# Designing a minibinder against a GrpB family protein

Our target is a GrpB family protein from Bacillales, or possibly one domain of it. The site is a mixed surface of helices, strands and loops, and we approach it with a 79-residue minibinder built around three helices.

Target sequence: MITPIVLLEEYNLNWEKQFAYEKDKIIEAIGKHILEIEHIGSTSIKGMVAKPIIDIMVGVKDLQSVAQFVKPLEKIEFEYIHKPELIDRRFFRKGEWGQGICHLHICEISGTEWNEKLSFRDYLRSNPQKAKEYALLKKELASKYTDDRPTYTKKKEPFIRDVIEIAGRELF

Starting binder: GKPANEMTGDELLERYKELNRKLADIVGEGKNVPATEEYAEFIEFENELERLQELYRKDPAKRDQRYTITEQLELGKPP

Predicted structure:
Amino acid sequence: MITPIVLLEEYNLNWEKQFAYEKDKIIEAIGKHILEIEHIGSTSIKGMVAKPIIDIMVGVKDLQSVAQFVKPLEKIEFEYIHKPELIDRRFFRKGEWGQGICHLHICEISGTEWNEKLSFRDYLRSNPQKAKEYALLKKELASKYTDDRPTYTKKKEPFIRDVIEIAGRELF
Amino acid sequence: GKPANEMTGDELLERYKELNRKLADIVGEGKNVPATEEYAEFIEFENELERLQELYRKDPAKRDQRYTITEQLELGKPP
């Protein structure tokens, strides 16, 4: 049993090394199916406060191929988590329950999930003021919803949506 | 087996992990997941955990150990 669940850490330089390690393992396991693989989420933004869980996104041609990934990814300690509400993404996790260390998201290349996750990351990487706003929002929400990760995650969505919309407009 | 609404937090966690493991095997074999008994029980567990989340949202003072397991399972809407 654990409490609290929402614990933010200051940016850790080892997060890049952790991503690189997991990326190499994932490529070894399923690389023939990978079109792109990206470090996403807050741990991919230098200086950003985050839960110490590495988020990785793999782009594939067709999500039906995920059936072939279940056993190879299990051999490198990524467990498939069945989430019927996820239409355009499949989810694997690594680490003890409540103490996860890596989340792997598989989606079709150039789909909505792919584009939105990258747009959000890239915008915050290049816009320090917006990154600071996100960091403050997360600290506030983590304080209010320490034991309520679903609410913490849900309350971040308006900010994330706004950033994605801004990023789309600023491409011109 | 024991219905989800009668389980402790530890029982919920362990049974959910067992069910997910079985569903993962079914997915890896390319089989029709929704047609399985494991899927039906998995949905029952999802419904009970959603009920607990709603209960906590309406009255945080009633939050209990069963609710905190929903956080460990990362149920709800992942990022």

Nobody has measured binding here; every structure and outcome we discuss comes from a computational prediction. Each round mutates the working design, our best so far, and is compared with it.

## Ala24Ile

We begin in the binder's first helix with Ala24Ile, which scores below the starting design. Both side chains rest against the target's Tyr80, but with isoleucine the binder shifts, and its Val27 loses touch with that same ring. A branched side chain probably fits poorly here.

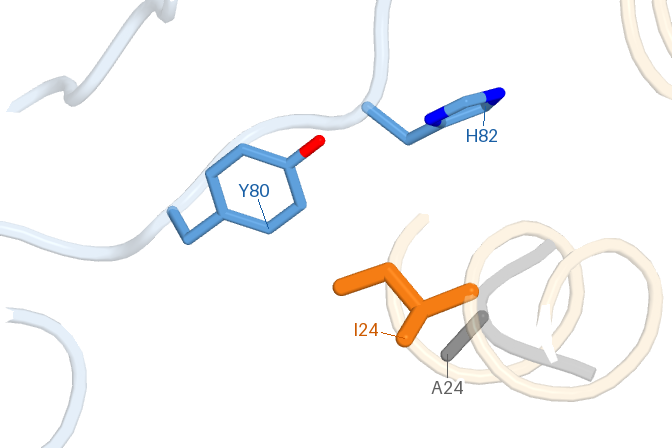
Ala24Ile near target Tyr80 and His82, with the old binder overlaid on the new pose: old side chain gray, new one orange, target residues blue. Here and below, any dashes link polar atoms that lie close in one sampled model; the text follows the consensus of the predictions, so the two can differ.

## Asn20Phe

One turn earlier, Asn20Phe is expected to be a much weaker binder. The asparagine hydrogen-bonds to the target's backbone at Tyr80 and His82 and lies against Ile81. A phenyl ring cannot make those bonds, which may be why no reliable binding position emerges.

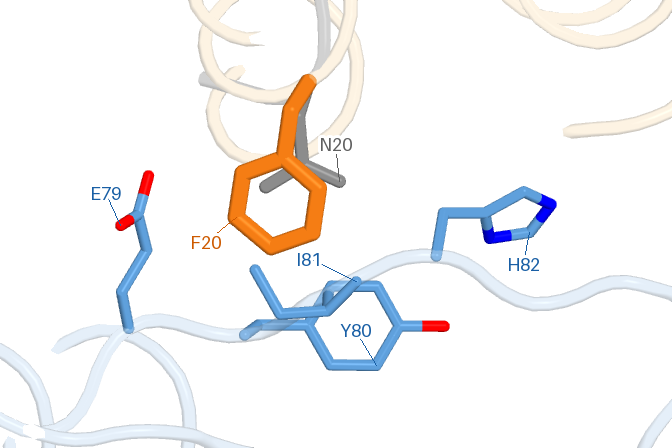
Asn20Phe overlaid on the earlier pose, beside target Tyr80, Ile81 and His82.

## Ala24Val

Ala24Val scores far below the starting design. Valine keeps the contact with target Tyr80 and adds Val70, yet the binder moves again. The contacts don't explain why it fares worse than the larger isoleucine.

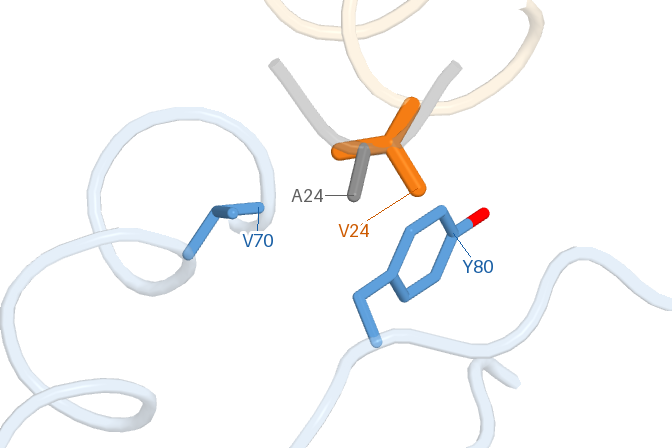
Ala24Val with target Val70 and Tyr80.

## Asn20Tyr and Tyr67Leu

Pairing Asn20Tyr with Tyr67Leu, in the third helix, gives a much weaker predicted binder. Tyr67 only grazed target Asp147 and Asp148, whereas Asn20 bonded to the backbone. The variant cannot be placed with confidence. I suspect position 20, though we changed both.

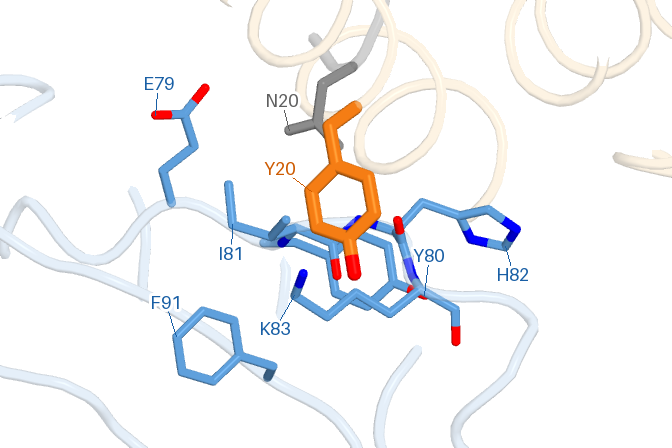
Asn20Tyr overlaid on the earlier pose, near target Tyr80, Ile81 and His82.

## Pro79Phe

At the binder's C-terminus, Pro79Phe scores far above the starting design. Proline hardly reached the target. Phenylalanine settles against its Lys117, Phe120 and Ile160, while the backbone hydrogen-bonds to Lys156. The likely gain is burial of a ring among nonpolar groups, including the lysine's carbon chain. This becomes our working design.

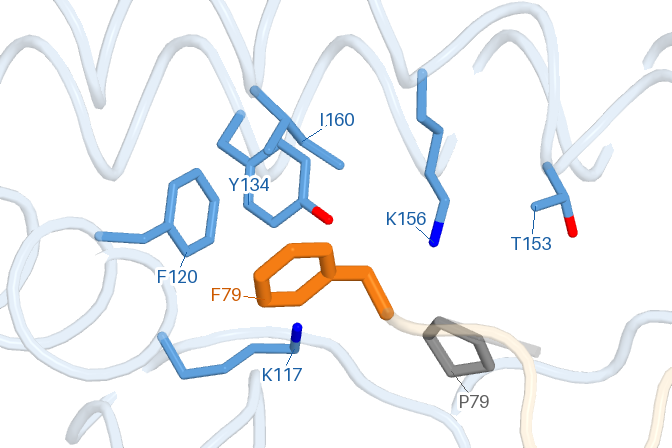
Pro79Phe among target Lys117, Phe120, Lys156 and Ile160.

## Glu46Gln and Leu75Arg

Glu46Gln in the second helix, with Leu75Arg in the tail loop, falls far below the working design. Glutamine removes a negative charge near target Glu85. Arginine, however, gives up leucine's packing on target Phe91, Arg93 and Trp97 and its backbone bond to Lys83, and brings positive charge near Arg149. That exchange looks the likelier cause.

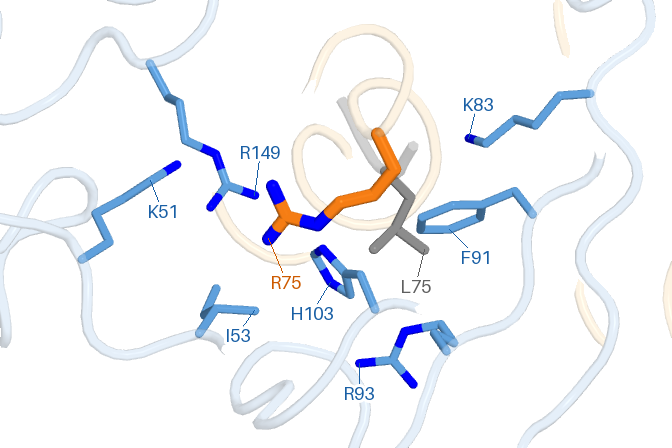
Leu75Arg with target Lys83, Phe91, Arg93 and Arg149.

## Arg21His

Back in the first helix, Arg21His scores about level, so we keep arginine. Its salt bridge to target Glu74 dwindles to a glancing contact, suggesting that this charge pair contributes little.

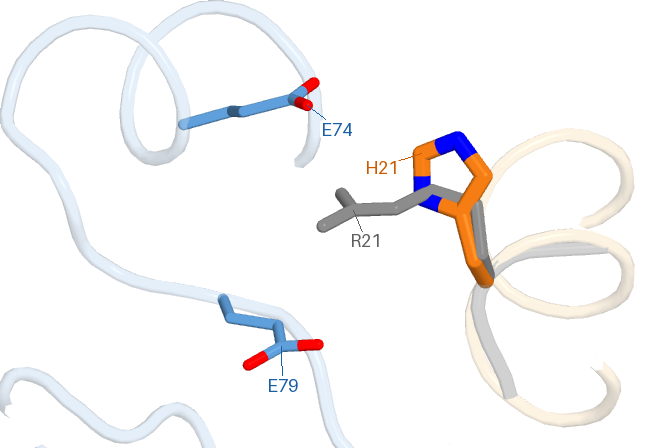
Arg21His near target Glu74 and Glu79.

## Val27Trp and Val33Asn

With Val27Trp in the first helix and Val33Asn in the following loop, we expect a weaker binder. Valine 27 touched target Val70 and Tyr80; tryptophan also reaches Val66, Ala67 and Arg90. But the binder shifts, and its Tyr39 and Ile43 leave target His82 and Pro84. Position 33 makes no lasting contact either way, so the indole may be too bulky, although an effect of Asn33 on the fold remains possible.

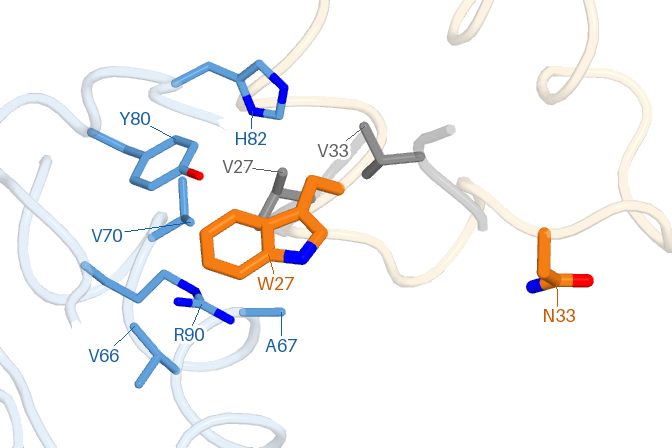
Val27Trp and Val33Asn, with target Val66, Ala67, Val70, Tyr80 and Arg90.

## Val27Tyr and Glu71Tyr

Val27Tyr, combined with Glu71Tyr in the third helix, scores above the working design. Tyr27 extends valine's coverage to target Val66 and Ala67 and hydrogen-bonds to Arg90. Position 71 trades a salt bridge with target Arg149 for packing against Gly98. Either ring could be helping, and both go forward.

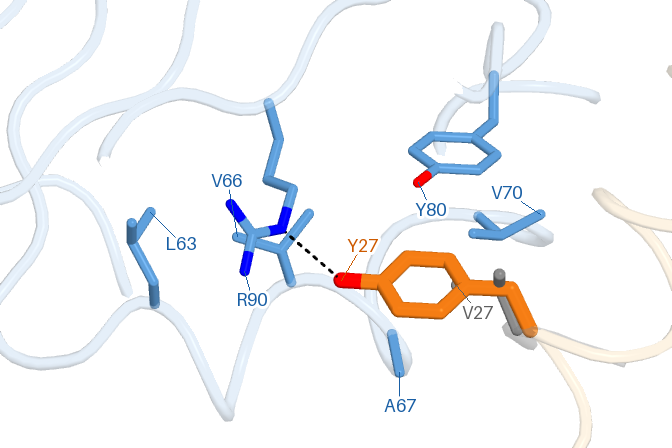
Val27Tyr with target Val66, Ala67, Val70, Tyr80 and Arg90.

## Asp25Glu and Arg63Lys

Asp25Glu and Arg63Lys, in the first and third helices, leave the score essentially unchanged and are not kept. Asp25 paired with target Lys71, while Arg63 touched Ile2, bonded to Thr3's backbone and paired with Asp147. Neither replacement holds a steady contact, so these interactions seem dispensable.

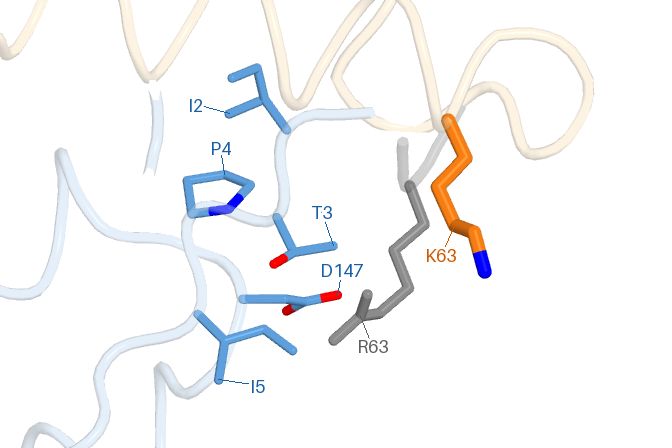
Arg63Lys near target Ile2, Thr3 and Asp147.

## Ala24Trp and Gly28Leu

Ala24Trp and Gly28Leu, a turn apart, are expected to weaken binding greatly. Tryptophan spreads from target Tyr80 onto Val70, Glu74 and Glu79, and leucine meets Val70, which glycine only brushed. Meanwhile the binder's Tyr27 loses target Val66 and Arg90. The added bulk plausibly props the helix away.

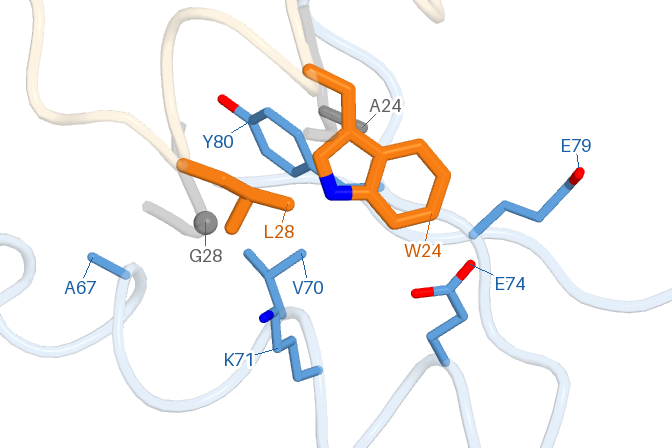
Ala24Trp and Gly28Leu with target Val70, Glu74, Glu79 and Tyr80.

## Tyr67Asp

Tyr67Asp makes no real difference to the score, and tyrosine stays. The ring lay against target Ile5; aspartate just skims Ile2. This tolerance supports our suspicion that position 20 caused the earlier trouble with Asn20Tyr and Tyr67Leu.

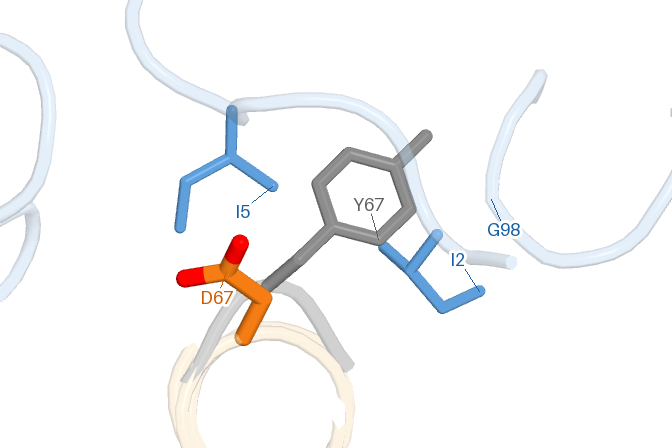
Tyr67Asp near target Ile2 and Ile5.

## Asn20Val and Gly76Leu

Asn20Val, with Gly76Leu in the tail, scores far below the working design. Valine still touches target Ile81 but forfeits asparagine's hydrogen bonds. Leu76 retains the backbone bond to target Arg89 and adds packing around Leu86 and Phe91, while neighboring Leu75 loses its bond to Lys83. Either mutation could be responsible.

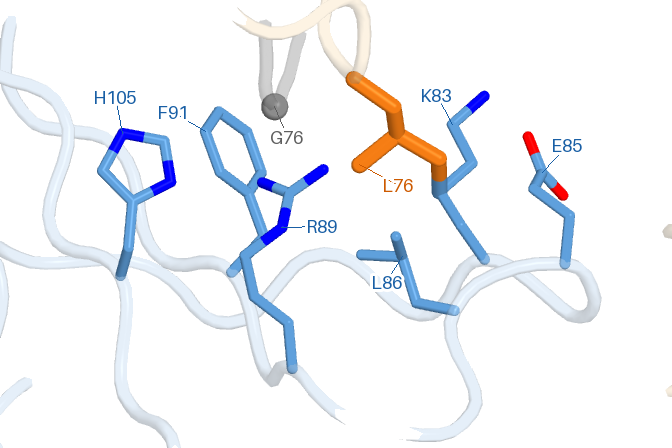
Gly76Leu among target Lys83, Glu85, Leu86, Arg89 and Phe91.

## Glu46Asp and Gln72Pro

Glu46Asp, with Gln72Pro late in the third helix, scores on a par with the working design, and we keep neither. The shorter acid withdraws from target Glu85. Where glutamine had no stable partner, Pro72 makes a backbone bond to target Lys83. These apparent gains bring no net benefit.

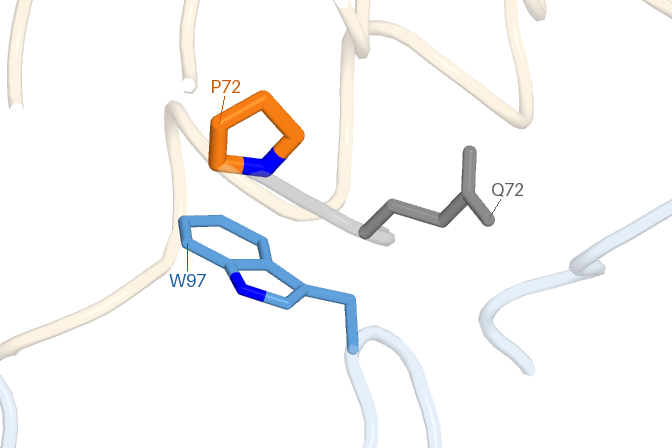
Gln72Pro near target Trp97, with the old binder overlaid on the new pose.

## Tyr71Met

Tyr71Met is expected to be a weaker binder. Methionine leaves tyrosine's spot on target Gly98 for Asp148 and Pro150, and the binder's Glu74 loses its contacts with target Arg149 and Thr153. A flat ring may suit the exposed backbone of a glycine better than a flexible chain does.

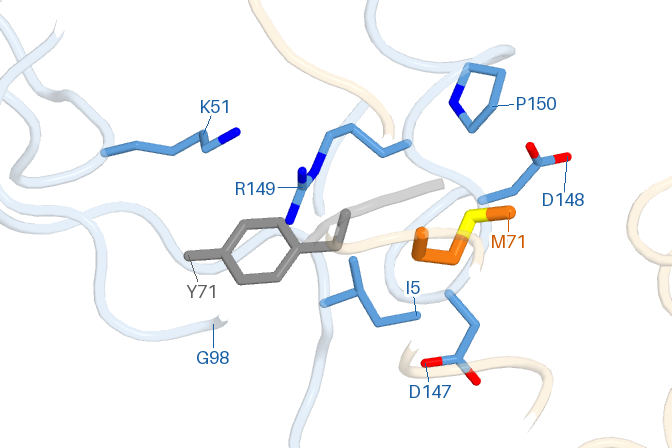
Tyr71Met with target Gly98, Asp148, Arg149 and Pro150.

## Tyr71Trp

Tyr71Trp scores below the working design. Tryptophan also abandons target Gly98, turning to Pro4. Being aromatic is apparently not enough; tyrosine's particular size or its hydroxyl seems to matter.

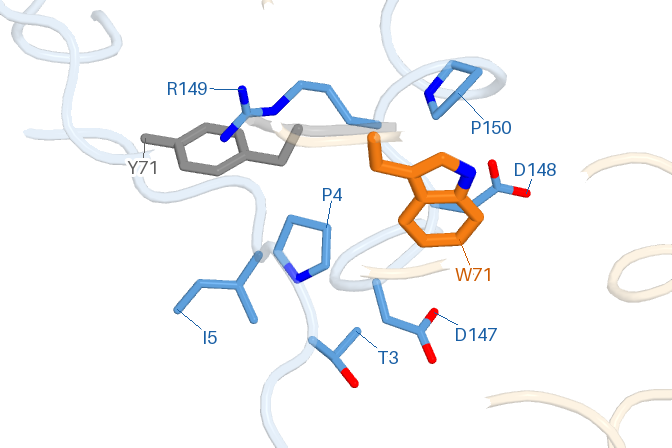
Tyr71Trp near target Thr3, Pro4 and Ile5.

## Tyr27Phe

Tyr27Phe scores about the same, so tyrosine remains. Phenylalanine covers the same nonpolar patch, target Val66, Ala67, Val70 and Tyr80, without the hydrogen bond to Arg90. Whatever this position contributes probably comes from the ring.

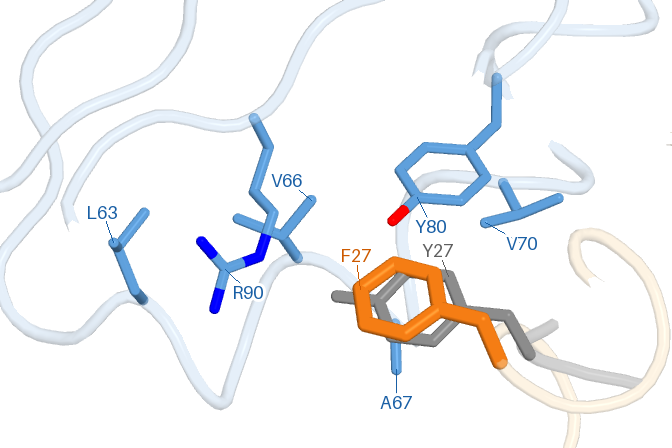
Tyr27Phe with target Val66, Ala67, Val70, Tyr80 and Arg90.

## Gln72Leu and Pro78Ile

Together, Gln72Leu and Pro78Ile, in the tail, give a stronger predicted binder. Unlike glutamine, Leu72 lies against target Trp97 and makes a backbone bond to Lys83. Ile78 keeps proline's contacts with target Ile40, Arg89, His105 and Lys117, dropping Asp55. Proline at 72 made that backbone bond without any gain, so nonpolar fit is the likelier explanation, though we cannot divide the credit. We keep both.

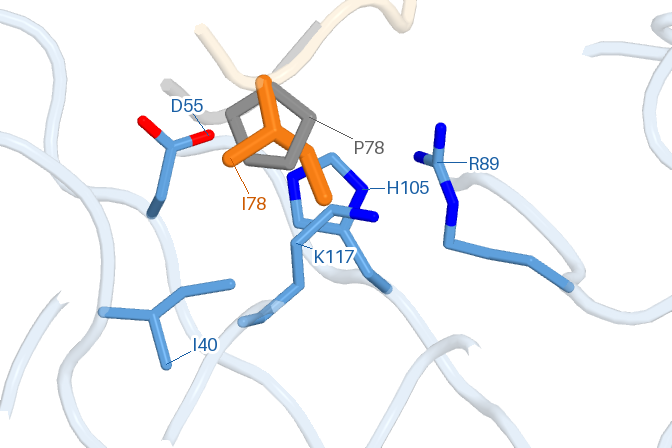
Pro78Ile among target Ile40, Asp55, Arg89, His105 and Lys117.

## What this target wants

The best design carries Val27Tyr, Glu71Tyr, Gln72Leu, Pro78Ile and Pro79Phe. It scores far above the start, and its interface is predicted with confidence.

Final binder: GKPANEMTGDELLERYKELNRKLADIYGEGKNVPATEEYAEFIEFENELERLQELYRKDPAKRDQRYTITYLLELGKIF

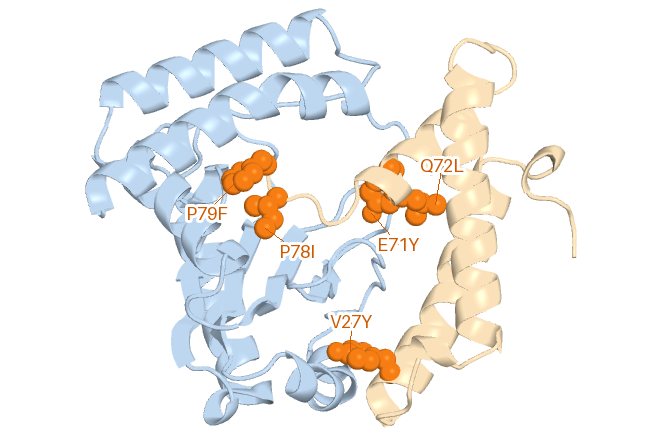
The final complex, with the target pale blue, the binder pale orange and the mutated side chains as orange spheres.

On the binder's first helix, the predictions favor Asn20 for bonding to the target's backbone, a small Ala24 against target Tyr80, and tyrosine or phenylalanine at 27 over the patch around target Val70.

At the other end, the clearest gain is Phe79, nestled against target Phe120 and Ile160. Tyrosine is preferred at 71, beside target Gly98. Nonpolar Leu72, Leu75 and Ile78 complete the modelled surface, although none was tested alone.

The predictions argue against replacing Asn20, enlarging Ala24, or putting methionine or tryptophan at 71. Paired mutations also counsel caution over tryptophan at 27 and positive charge at 75. The salt bridges from positions 21, 25 and 63 appear to matter little. What this target seems to reward is well-fitted nonpolar packing that leaves the hydrogen bonds to its backbone intact.